Side-chain swaps in a minibinder against MCEE

A phenylalanine lay on a strand of the target, the glyoxalase/bleomycin resistance protein/dioxygenase MCEE, in a site that mixed nonpolar side chains with charged and polar ones. A 93-residue minibinder was modelled against that site, and each variant was compared with the best design so far, called the reference. Every statement about binding came from a prediction, and the structures too were computed, not measured.

Target sequence: MGAVDHVGIASESIESAMAFWEILGFVPLQTHVNDEQGVKIKMLESPGSPTRIELLEPLGPDTPVGRFISRRGAGIQQLAIRVENIEESIARLVESGVRMVDQRPANGTEGSRIAFVHPSSTGGVLVELVEHAD

Starting binder sequence: GSEDGPYELVDFQMSVEKKGKDLIMTIKLEYREKEGDEIESITKKVNLNDFKNVNQLRKYLEKYLDENVDLSEGEDLDYFWQVLDIKFKKVTQ

This is the structural model for those sequences.
Amino acid sequence: MGAVDHVGIASESIESAMAFWEILGFVPLQTHVNDEQGVKIKMLESPGSPTRIELLEPLGPDTPVGRFISRRGAGIQQLAIRVENIEESIARLVESGVRMVDQRPANGTEGSRIAFVHPSSTGGVLVELVEHAD
Amino acid sequence: GSEDGPYELVDFQMSVEKKGKDLIMTIKLEYREKEGDEIESITKKVNLNDFKNVNQLRKYLEKYLDENVDLSEGEDLDYFWQVLDIKFKKVTQ
Repeated sequence: MGAVDHVGIASESIESAMAFWEILGFVPLQTHVNDEQGVKIKMLESPGSPTRIELLEPLGPDTPVGRFISRRGAGIQQLAIRVENIEESIARLVESGVRMVDQRPANGTEGSRIAFVHPSSTGGVLVELVEHAD
Repeated sequence: GSEDGPYELVDFQMSVEKKGKDLIMTIKLEYREKEGDEIESITKKVNLNDFKNVNQLRKYLEKYLDENVDLSEGEDLDYFWQVLDIKFKKVTQ
């Protein structure tokens, strides 16, 4: 059984985007600036759901988020789907003909394991499978 | 890739494995000539720790691909670069 873990949203300006989310009751967490990746990141949580919103602002046009906006416009960059057993999930997807970018999980943050689905299998959406550490 | 490259990307895989302190990315590309039927492949391994940021990795891979397979622009190559950008961030955070 899968659930939406978080949604990464590319935005020209986090500050401009925040009003909408705050009206809906999302609470901002600490903002991170990652100079090496050229991105400012603000995570939002909601008391009503474990699903998080990840707002992403490029620090310049020649950065991953800047390129995404240039190519596709501001909007949802990727969806992370939480799964209970990532190896089992990958196996079922491959068995069903889904193209996987990852054949085996990679290490993510905070002990998590992740795997990406090829966008051709999802209708063009970059989907990340994530299994959290307990 | 160039707009007029003779090969088109058909599929790709991009796995990352931690080996000690190294983060080894294995990139497998499947491609064919624009009017051909035969699928060919190339595999490249890189240590992500060798790159300060994804822009350095992109430059390295662009040169490598231009020298080895010269892929044309297209939807699958666009997906490849998009995935590279995001995956680098996720695995190196």

In the starting design, which served as the first reference, the binder's second helix lay across that phenylalanine, Phe116. Its first strand ran alongside target Val101, and its first helix met target Pro64 and Arg67.

Asn53Ser + Lys90Gln was predicted to bind much more weakly. On the binder's second helix, Lys90 had formed a salt bridge with target Glu128, hydrogen-bonded to His6 and rested on Phe116. The shorter, neutral glutamine offered only a hydrogen bond to Glu128. Binder loop position 53 grazed target Glu36 before and after. The visible losses were at position 90, but the effects of the two swaps could not be separated.

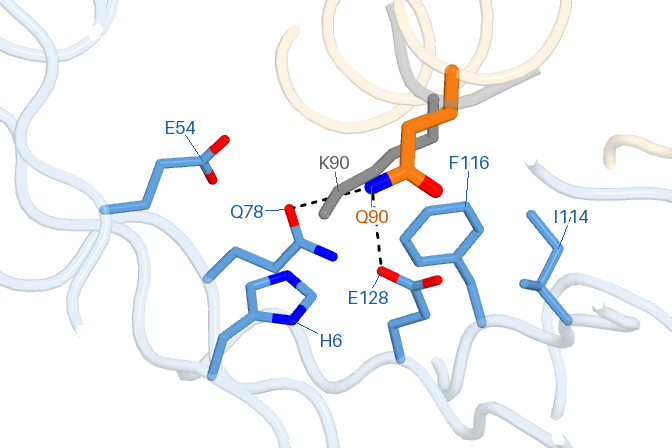
Lys90Gln near target His6, Phe116 and Glu128, with the old side chain in gray, the new one in orange and target residues in blue. Only one of the repeated predictions is pictured each time, with dashes for its possible hydrogen bonds; the text follows the consensus of the predictions, so the two can differ.

Val16Ala + Asn53Phe + Ile86Met was strongly disfavored by the calculation. Binder Ile86, on the second helix, had nestled against target Gln77, Phe116 and Leu126, whereas Val16 on the first strand and Asn53 only skimmed the target. Methionine is longer and more flexible than isoleucine and may have fitted poorly, but the variant could not be placed reliably, so its contacts were unknown.

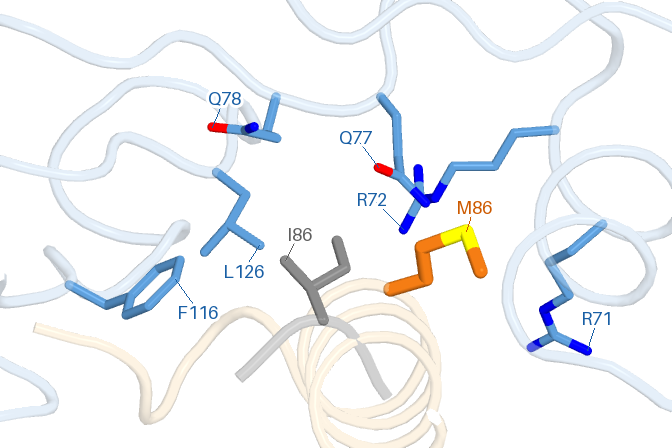
Ile86Met, overlaid on the reference pose, among target Gln77, Gln78, Phe116 and Leu126.

With Met14Ile alone, predicted binding was sharply reduced. Met14 had joined the binder's first strand to target Val101 through a hydrogen bond between their backbones, and the variant gave no trustworthy bound arrangement. Isoleucine has the same backbone groups, so the trouble presumably came from its side chain, which branches right beside the main chain and may have crowded the pairing.

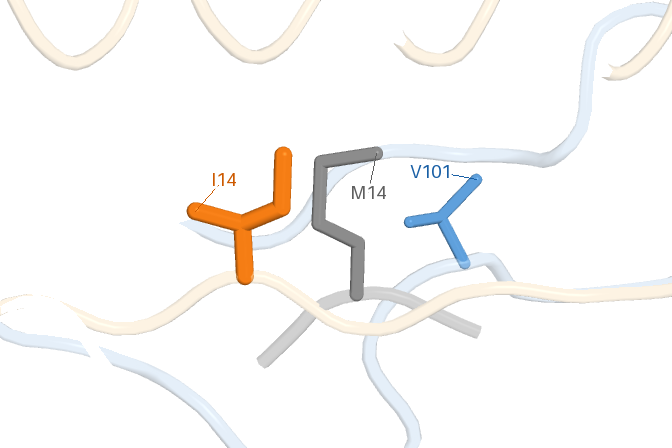
Met14Ile beside target Val101.

Tyr79Leu + Ile86Asn, both on the second helix, was computed to be unfavorable. Binder Tyr79 had covered target Pro119 and Gly124, and leucine reached only Pro119. Asn86 stayed against target Phe116 and Leu126 but lost Gln77, and a salt bridge from binder Lys89 to target Glu54 also disappeared. Placing a polar amide against nonpolar side chains was a plausible cost, though neither swap was tested alone.

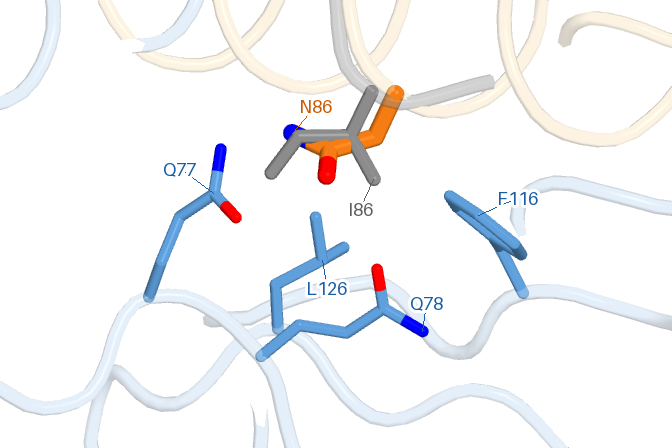
Ile86Asn with target Gln77, Gln78, Phe116 and Leu126.

Lys87Thr was predicted to weaken binding. This second-helix lysine had done two jobs, pairing its charge with target Asp102 and leaning on Phe116. Threonine lost the salt bridge and scarcely reached the ring. Packing shifted elsewhere, with both gains and losses, but the simplest reading was that a short, neutral side chain could do neither job well.

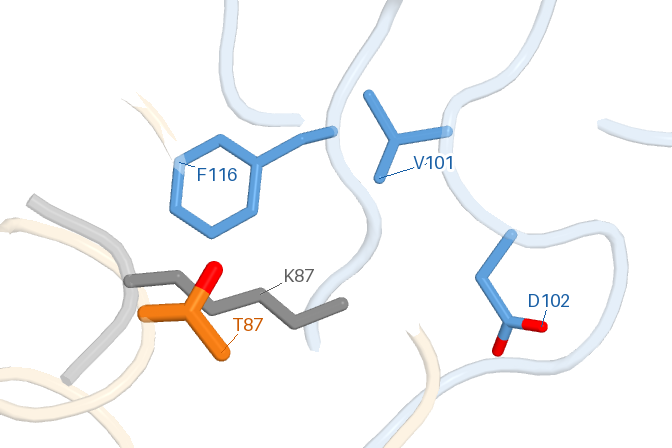
Lys87Thr near target Val101, Asp102 and Phe116.

For Met14Tyr + Asn55Lys + Tyr79Ser, predicted binding was greatly reduced. The swaps fell on separate parts of the interface: the strand pairing with target Val101, the first helix where Asn55 had hydrogen-bonded to target Arg67 and the Asp62 backbone, and the second helix over target Pro119. A lysine near Arg67 might have been repelled, but with no dependable model of the complex, the cause remained open.

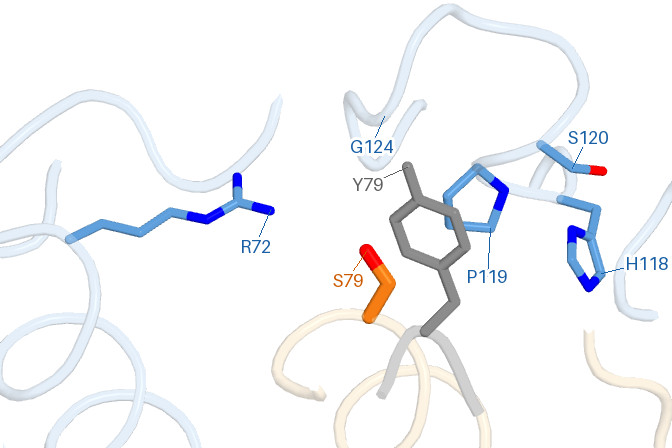
Tyr79Ser with target Arg72, His118, Pro119 and Gly124.

The calculation strongly disfavored Asn53His + Val91Asp. Both binder positions were peripheral. His53 brushed target Asp35 as well as Glu36, while Asp91 on the second helix kept only Asn107 from valine's light contacts with target Ala106, Asn107 and Ile114. Farther away, binder Met14 lost its backbone bond to Val101, binder Ile86 left Gln77, and binder Lys89 lost its salt bridge. This suggested a wider shift of the binder, which the local contacts did not explain.

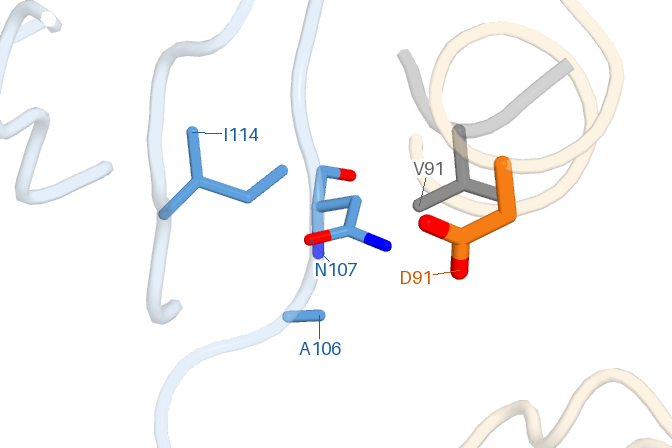
Val91Asp near target Ala106, Asn107 and Ile114.

Lys87Arg was predicted to bind more weakly. Arginine preserved both the salt bridge to target Asp102 and the contact with Phe116. Around it, binder Val83 lost target Pro119 and binder Lys90 lost Phe116, although binder Met14 and Ile86 gained packing. Positive charge alone was apparently not enough, and the bulkier end of arginine may have unsettled its neighbors.

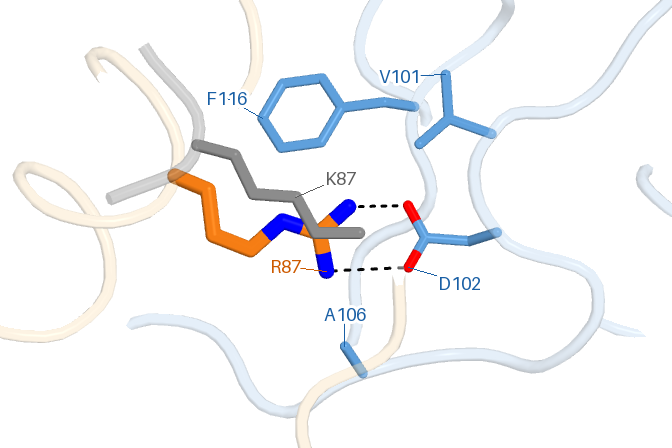
Lys87Arg with target Val101, Asp102, Ala106 and Phe116.

Asn55Gly + Asp78Ala was computed to be highly unfavorable. Glycine gave up the first helix's hydrogen bonds to target Asp62 and Arg67, and alanine on the second helix replaced a salt bridge to target Arg71 with simple packing. Both swaps thus removed polar partners from an arginine-rich target helix. Either loss could have mattered, as could glycine's tendency to loosen a helix. The starting design remained the reference.

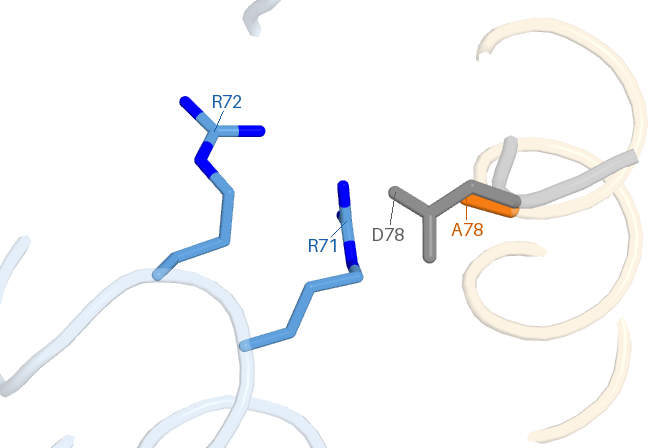
Asp78Ala beside target Arg71 and Arg72.

With Lys19Asp + Gln82Trp, predicted binding was improved, and both swaps entered the reference. Gln82 on the second helix had touched target Phe68 and hydrogen-bonded to Arg72. Tryptophan gave up that bond but spread across Phe68, Arg72, Pro119 and Leu126, while binder Tyr79 lost touch with Gly124. The broad ring probably filled a largely nonpolar space better than glutamine had. Position 19 on the first strand made no lasting target contact, though an effect of its charge reversal could not be excluded.

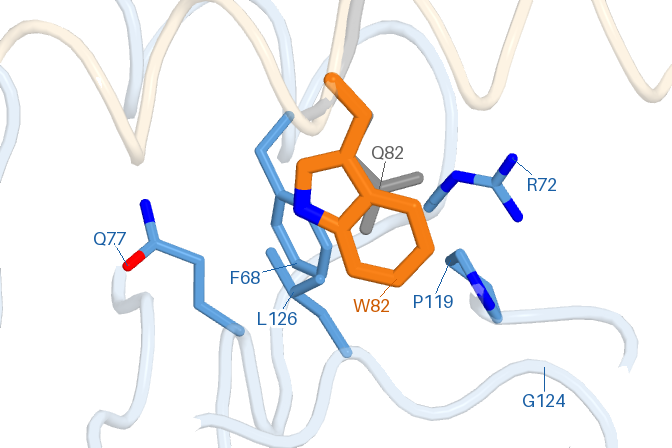
Gln82Trp among target Phe68, Arg72, Pro119 and Leu126.

Asp76Glu was predicted to strengthen binding and was carried forward. Aspartate at this second-helix position had only just reached target Arg99 and His118. Glutamate, longer by one methylene group, formed a salt bridge with the arginine and a hydrogen bond with the histidine. With the charge unchanged, the gain most likely came from reach, and it outweighed some lost packing by binder Tyr79 and Val83.

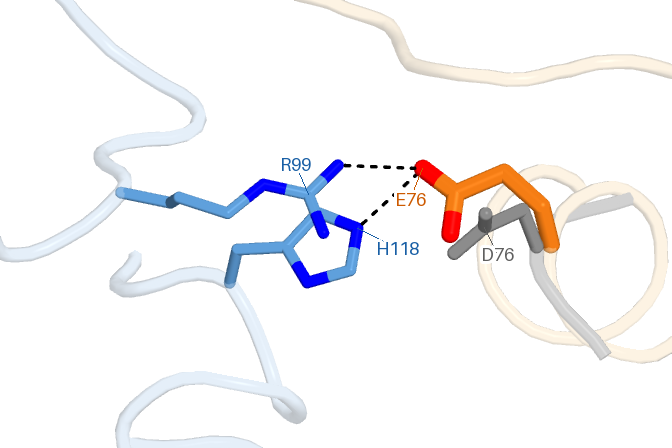
Asp76Glu with target Arg99 and His118.

Lys45Glu + Lys89Leu left predicted binding about the same, so neither swap was kept. Position 45, on the binder's third strand, had no persistent contact with the target. On the second helix, Leu89 retained lysine's contact with target Gln37 and added Pro64, and binder Val54 and Phe88 also engaged Gln37. The extra contacts brought no evident benefit.

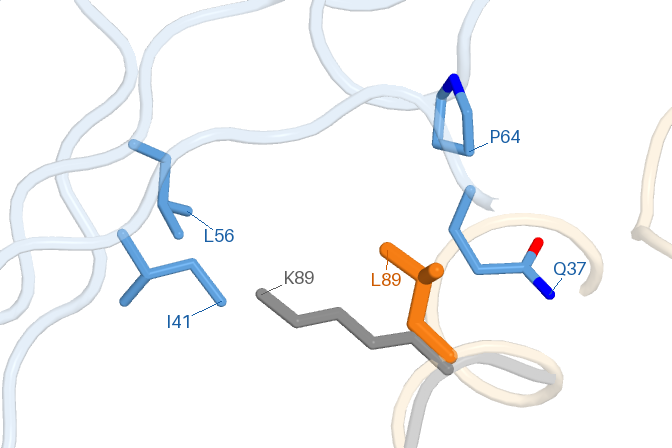
Lys89Leu near target Gln37, Ile41, Leu56 and Pro64.

Val83Met + Lys87Tyr + Lys90His was disfavored by the calculation. Along the second helix, Met83 added target Pro119 to valine's contacts with Val101 and Leu126. Tyr87 lay against target Val101 and Phe116 but exchanged the Asp102 salt bridge for a hydrogen bond. His90 made the same exchange at target Glu128 and lost His6. Added packing seemingly failed to repay the lost charge pairing, although the cost could not be assigned to one swap.

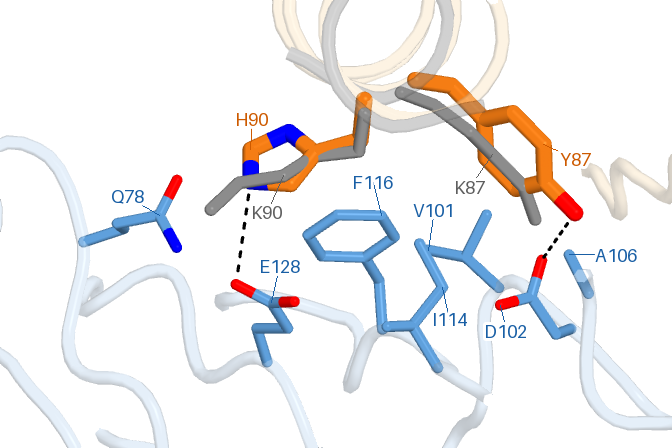
Lys87Tyr and Lys90His with target Val101, Asp102, Ile114, Phe116 and Glu128.

Lys21Asp + Ile86Val + Lys89Pro was predicted to bind more tightly and became the reference. Val86 kept isoleucine's contacts with target Gln77, Phe116 and Leu126 and added Gln78. Pro89 touched target Gln37 as lysine had, and binder loop position 21 stayed clear of the interface. Elsewhere, binder Met14 gained packing against Val101 and binder Lys90 lost Ile114. The smaller valine may have let the helix settle closer, or proline may have reshaped its end, but the credit belonged to the set.

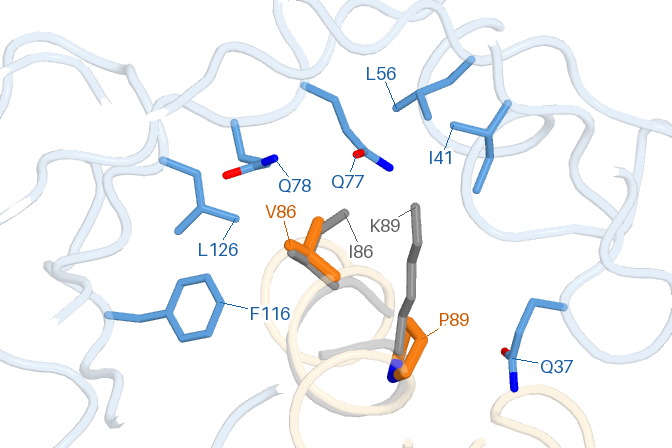
Ile86Val and Lys89Pro with target Gln37, Gln77, Gln78, Phe116 and Leu126.

After Asp11Asn, predicted binding was essentially unchanged, and the reference stood. On the binder's first strand, a salt bridge to target Arg99 became a hydrogen bond, and neighboring Val10 lost its backbone hydrogen bond to that arginine. The charge at position 11 appeared dispensable, perhaps because binder Glu76 already gave Arg99 an acidic partner.

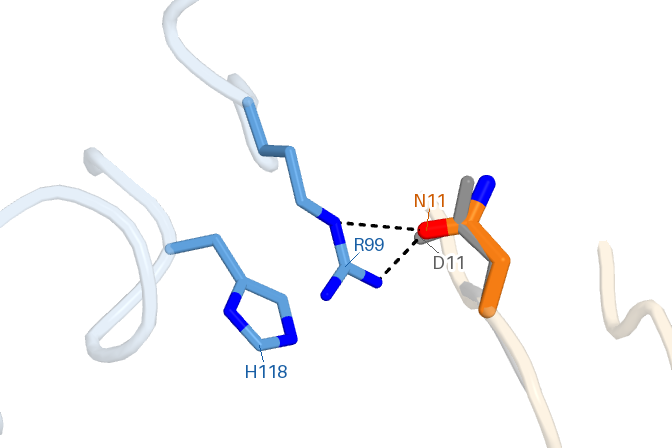
Asp11Asn near target Arg99 and His118.

Arg58Lys + Lys90Leu was computed to be roughly neutral and was not adopted. On the first helix, Lys58 lost arginine's packing against target Arg67 while still holding a like charge near it. Leu90 gave up the polar bonds to target His6 and Glu128 and lay against Ile114 and Phe116 instead. Nonpolar packing may therefore have substituted for the salt bridge, unless the swap at position 58 masked a loss.

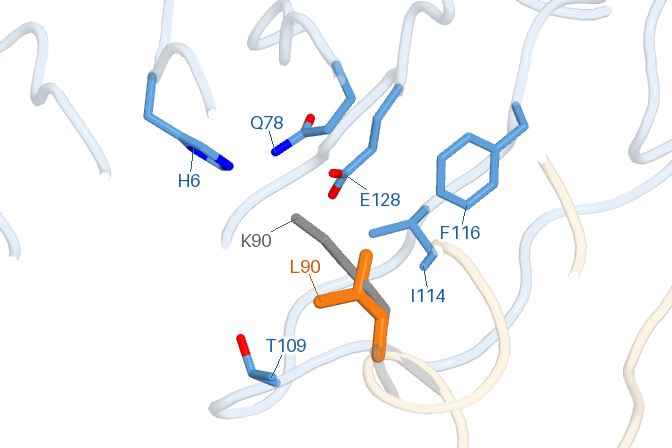
Lys90Leu among target His6, Ile114, Phe116 and Glu128.

Gln13Asn + Val54Arg reduced predicted binding. On the first strand, Asn13 traded glutamine's packing against target Gln103 for a hydrogen bond to the Met100 backbone. On the first helix, Arg54 met target Pro64 just as valine had. Another positive charge near target Arg67 could have been costly, as could leaving Gln103, and the contacts did not decide between them.

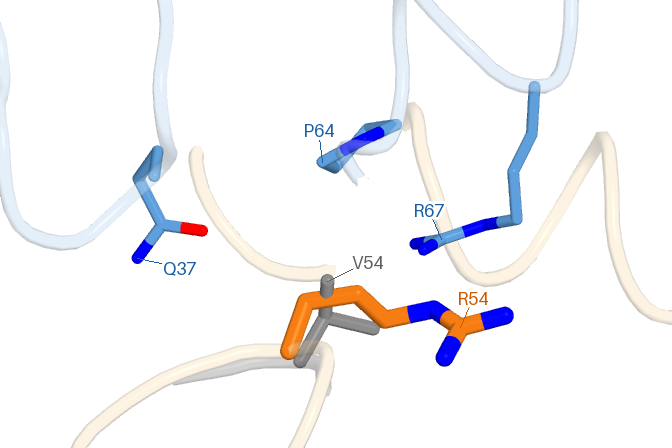
Val54Arg with target Gln37, Pro64 and Arg67.

Met14Leu + Tyr79Asp made little difference to predicted binding, and the reference was retained. Leu14 preserved both the backbone bond and the packing with target Val101. Binder Tyr79 had been resting on target Arg72, His118 and Pro119, whereas aspartate kept His118, lost Pro119 and formed a salt bridge with Arg72. A charge pair plausibly made up for the missing ring.

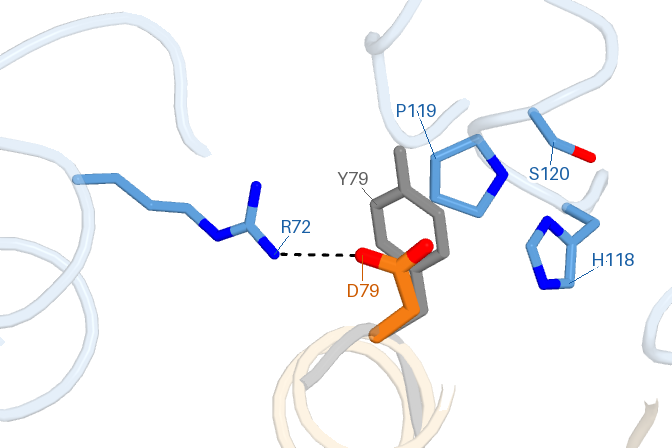
Tyr79Asp near target Arg72, His118, Pro119 and Ser120.

Met14Leu alone was neither favored nor disfavored by the calculation, and methionine stayed. Leucine again reproduced its contacts with target Val101, and the result implied that Tyr79Asp had been close to neutral too. Leucine branches one carbon farther from the backbone than isoleucine does, so their very different outcomes supported the idea that this strand needed room beside its main chain.

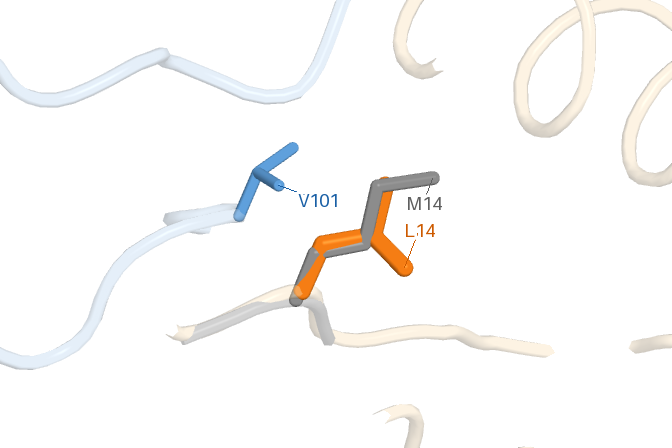
Met14Leu beside target Val101.

The best design overall carried Lys19Asp + Lys21Asp + Asp76Glu + Gln82Trp + Ile86Val + Lys89Pro. It was predicted to bind far more tightly than the starting design, and its interface was modelled with confidence.

Final binder sequence: GSEDGPYELVDFQMSVEKDGDDLIMTIKLEYREKEGDEIESITKKVNLNDFKNVNQLRKYLEKYLDENVDLSEGEELDYFWWVLDVKFPKVTQ

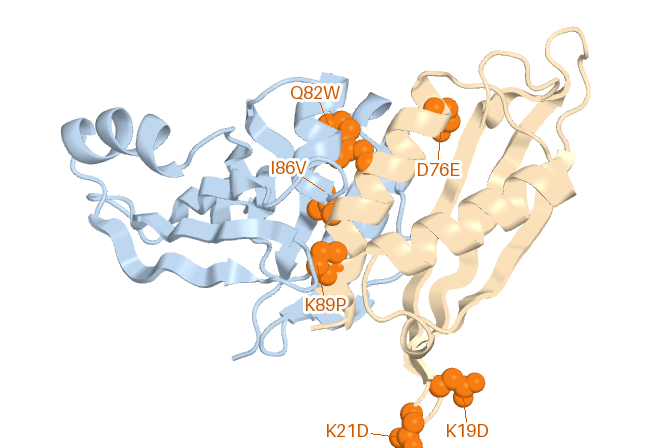
The final complex, with the target in pale blue, the binder in pale orange and side chains that differ from the start as orange spheres.

Against this target, the predictions favored a helix with a nonpolar center and polar partners around it. In the best design, that center was a large aromatic at binder position 82, spanning target Phe68, Arg72, Pro119 and Leu126, with compact valines at 83 and 86 over Val101, Leu126 and Phe116. Variants containing methionine or asparagine at 86 were disfavored, though always alongside other swaps. The clearest charge preferences were glutamate at binder 76, long enough to reach target Arg99 and His118, and lysine at binder 87, preferred to both threonine and arginine against Asp102 and Phe116.

The predictions also favored a binder strand paired with target Val101, with methionine or leucine at position 14 and not isoleucine. Evidence from combined swaps supported keeping binder Asn55 and Asp78 opposite the target's arginine-rich helix, and argued for caution at Asn53, since every variant that changed it fared much worse. Binder position 90 accepted lysine facing target Glu128 or leucine against Ile114 and Phe116, whereas variants with glutamine or histidine there were disfavored. Positions 11, 79 and 89 allowed some variety. The main thing to avoid, by these predictions, was giving up a well-placed charge pair or hydrogen bond with nothing comparable to take its place.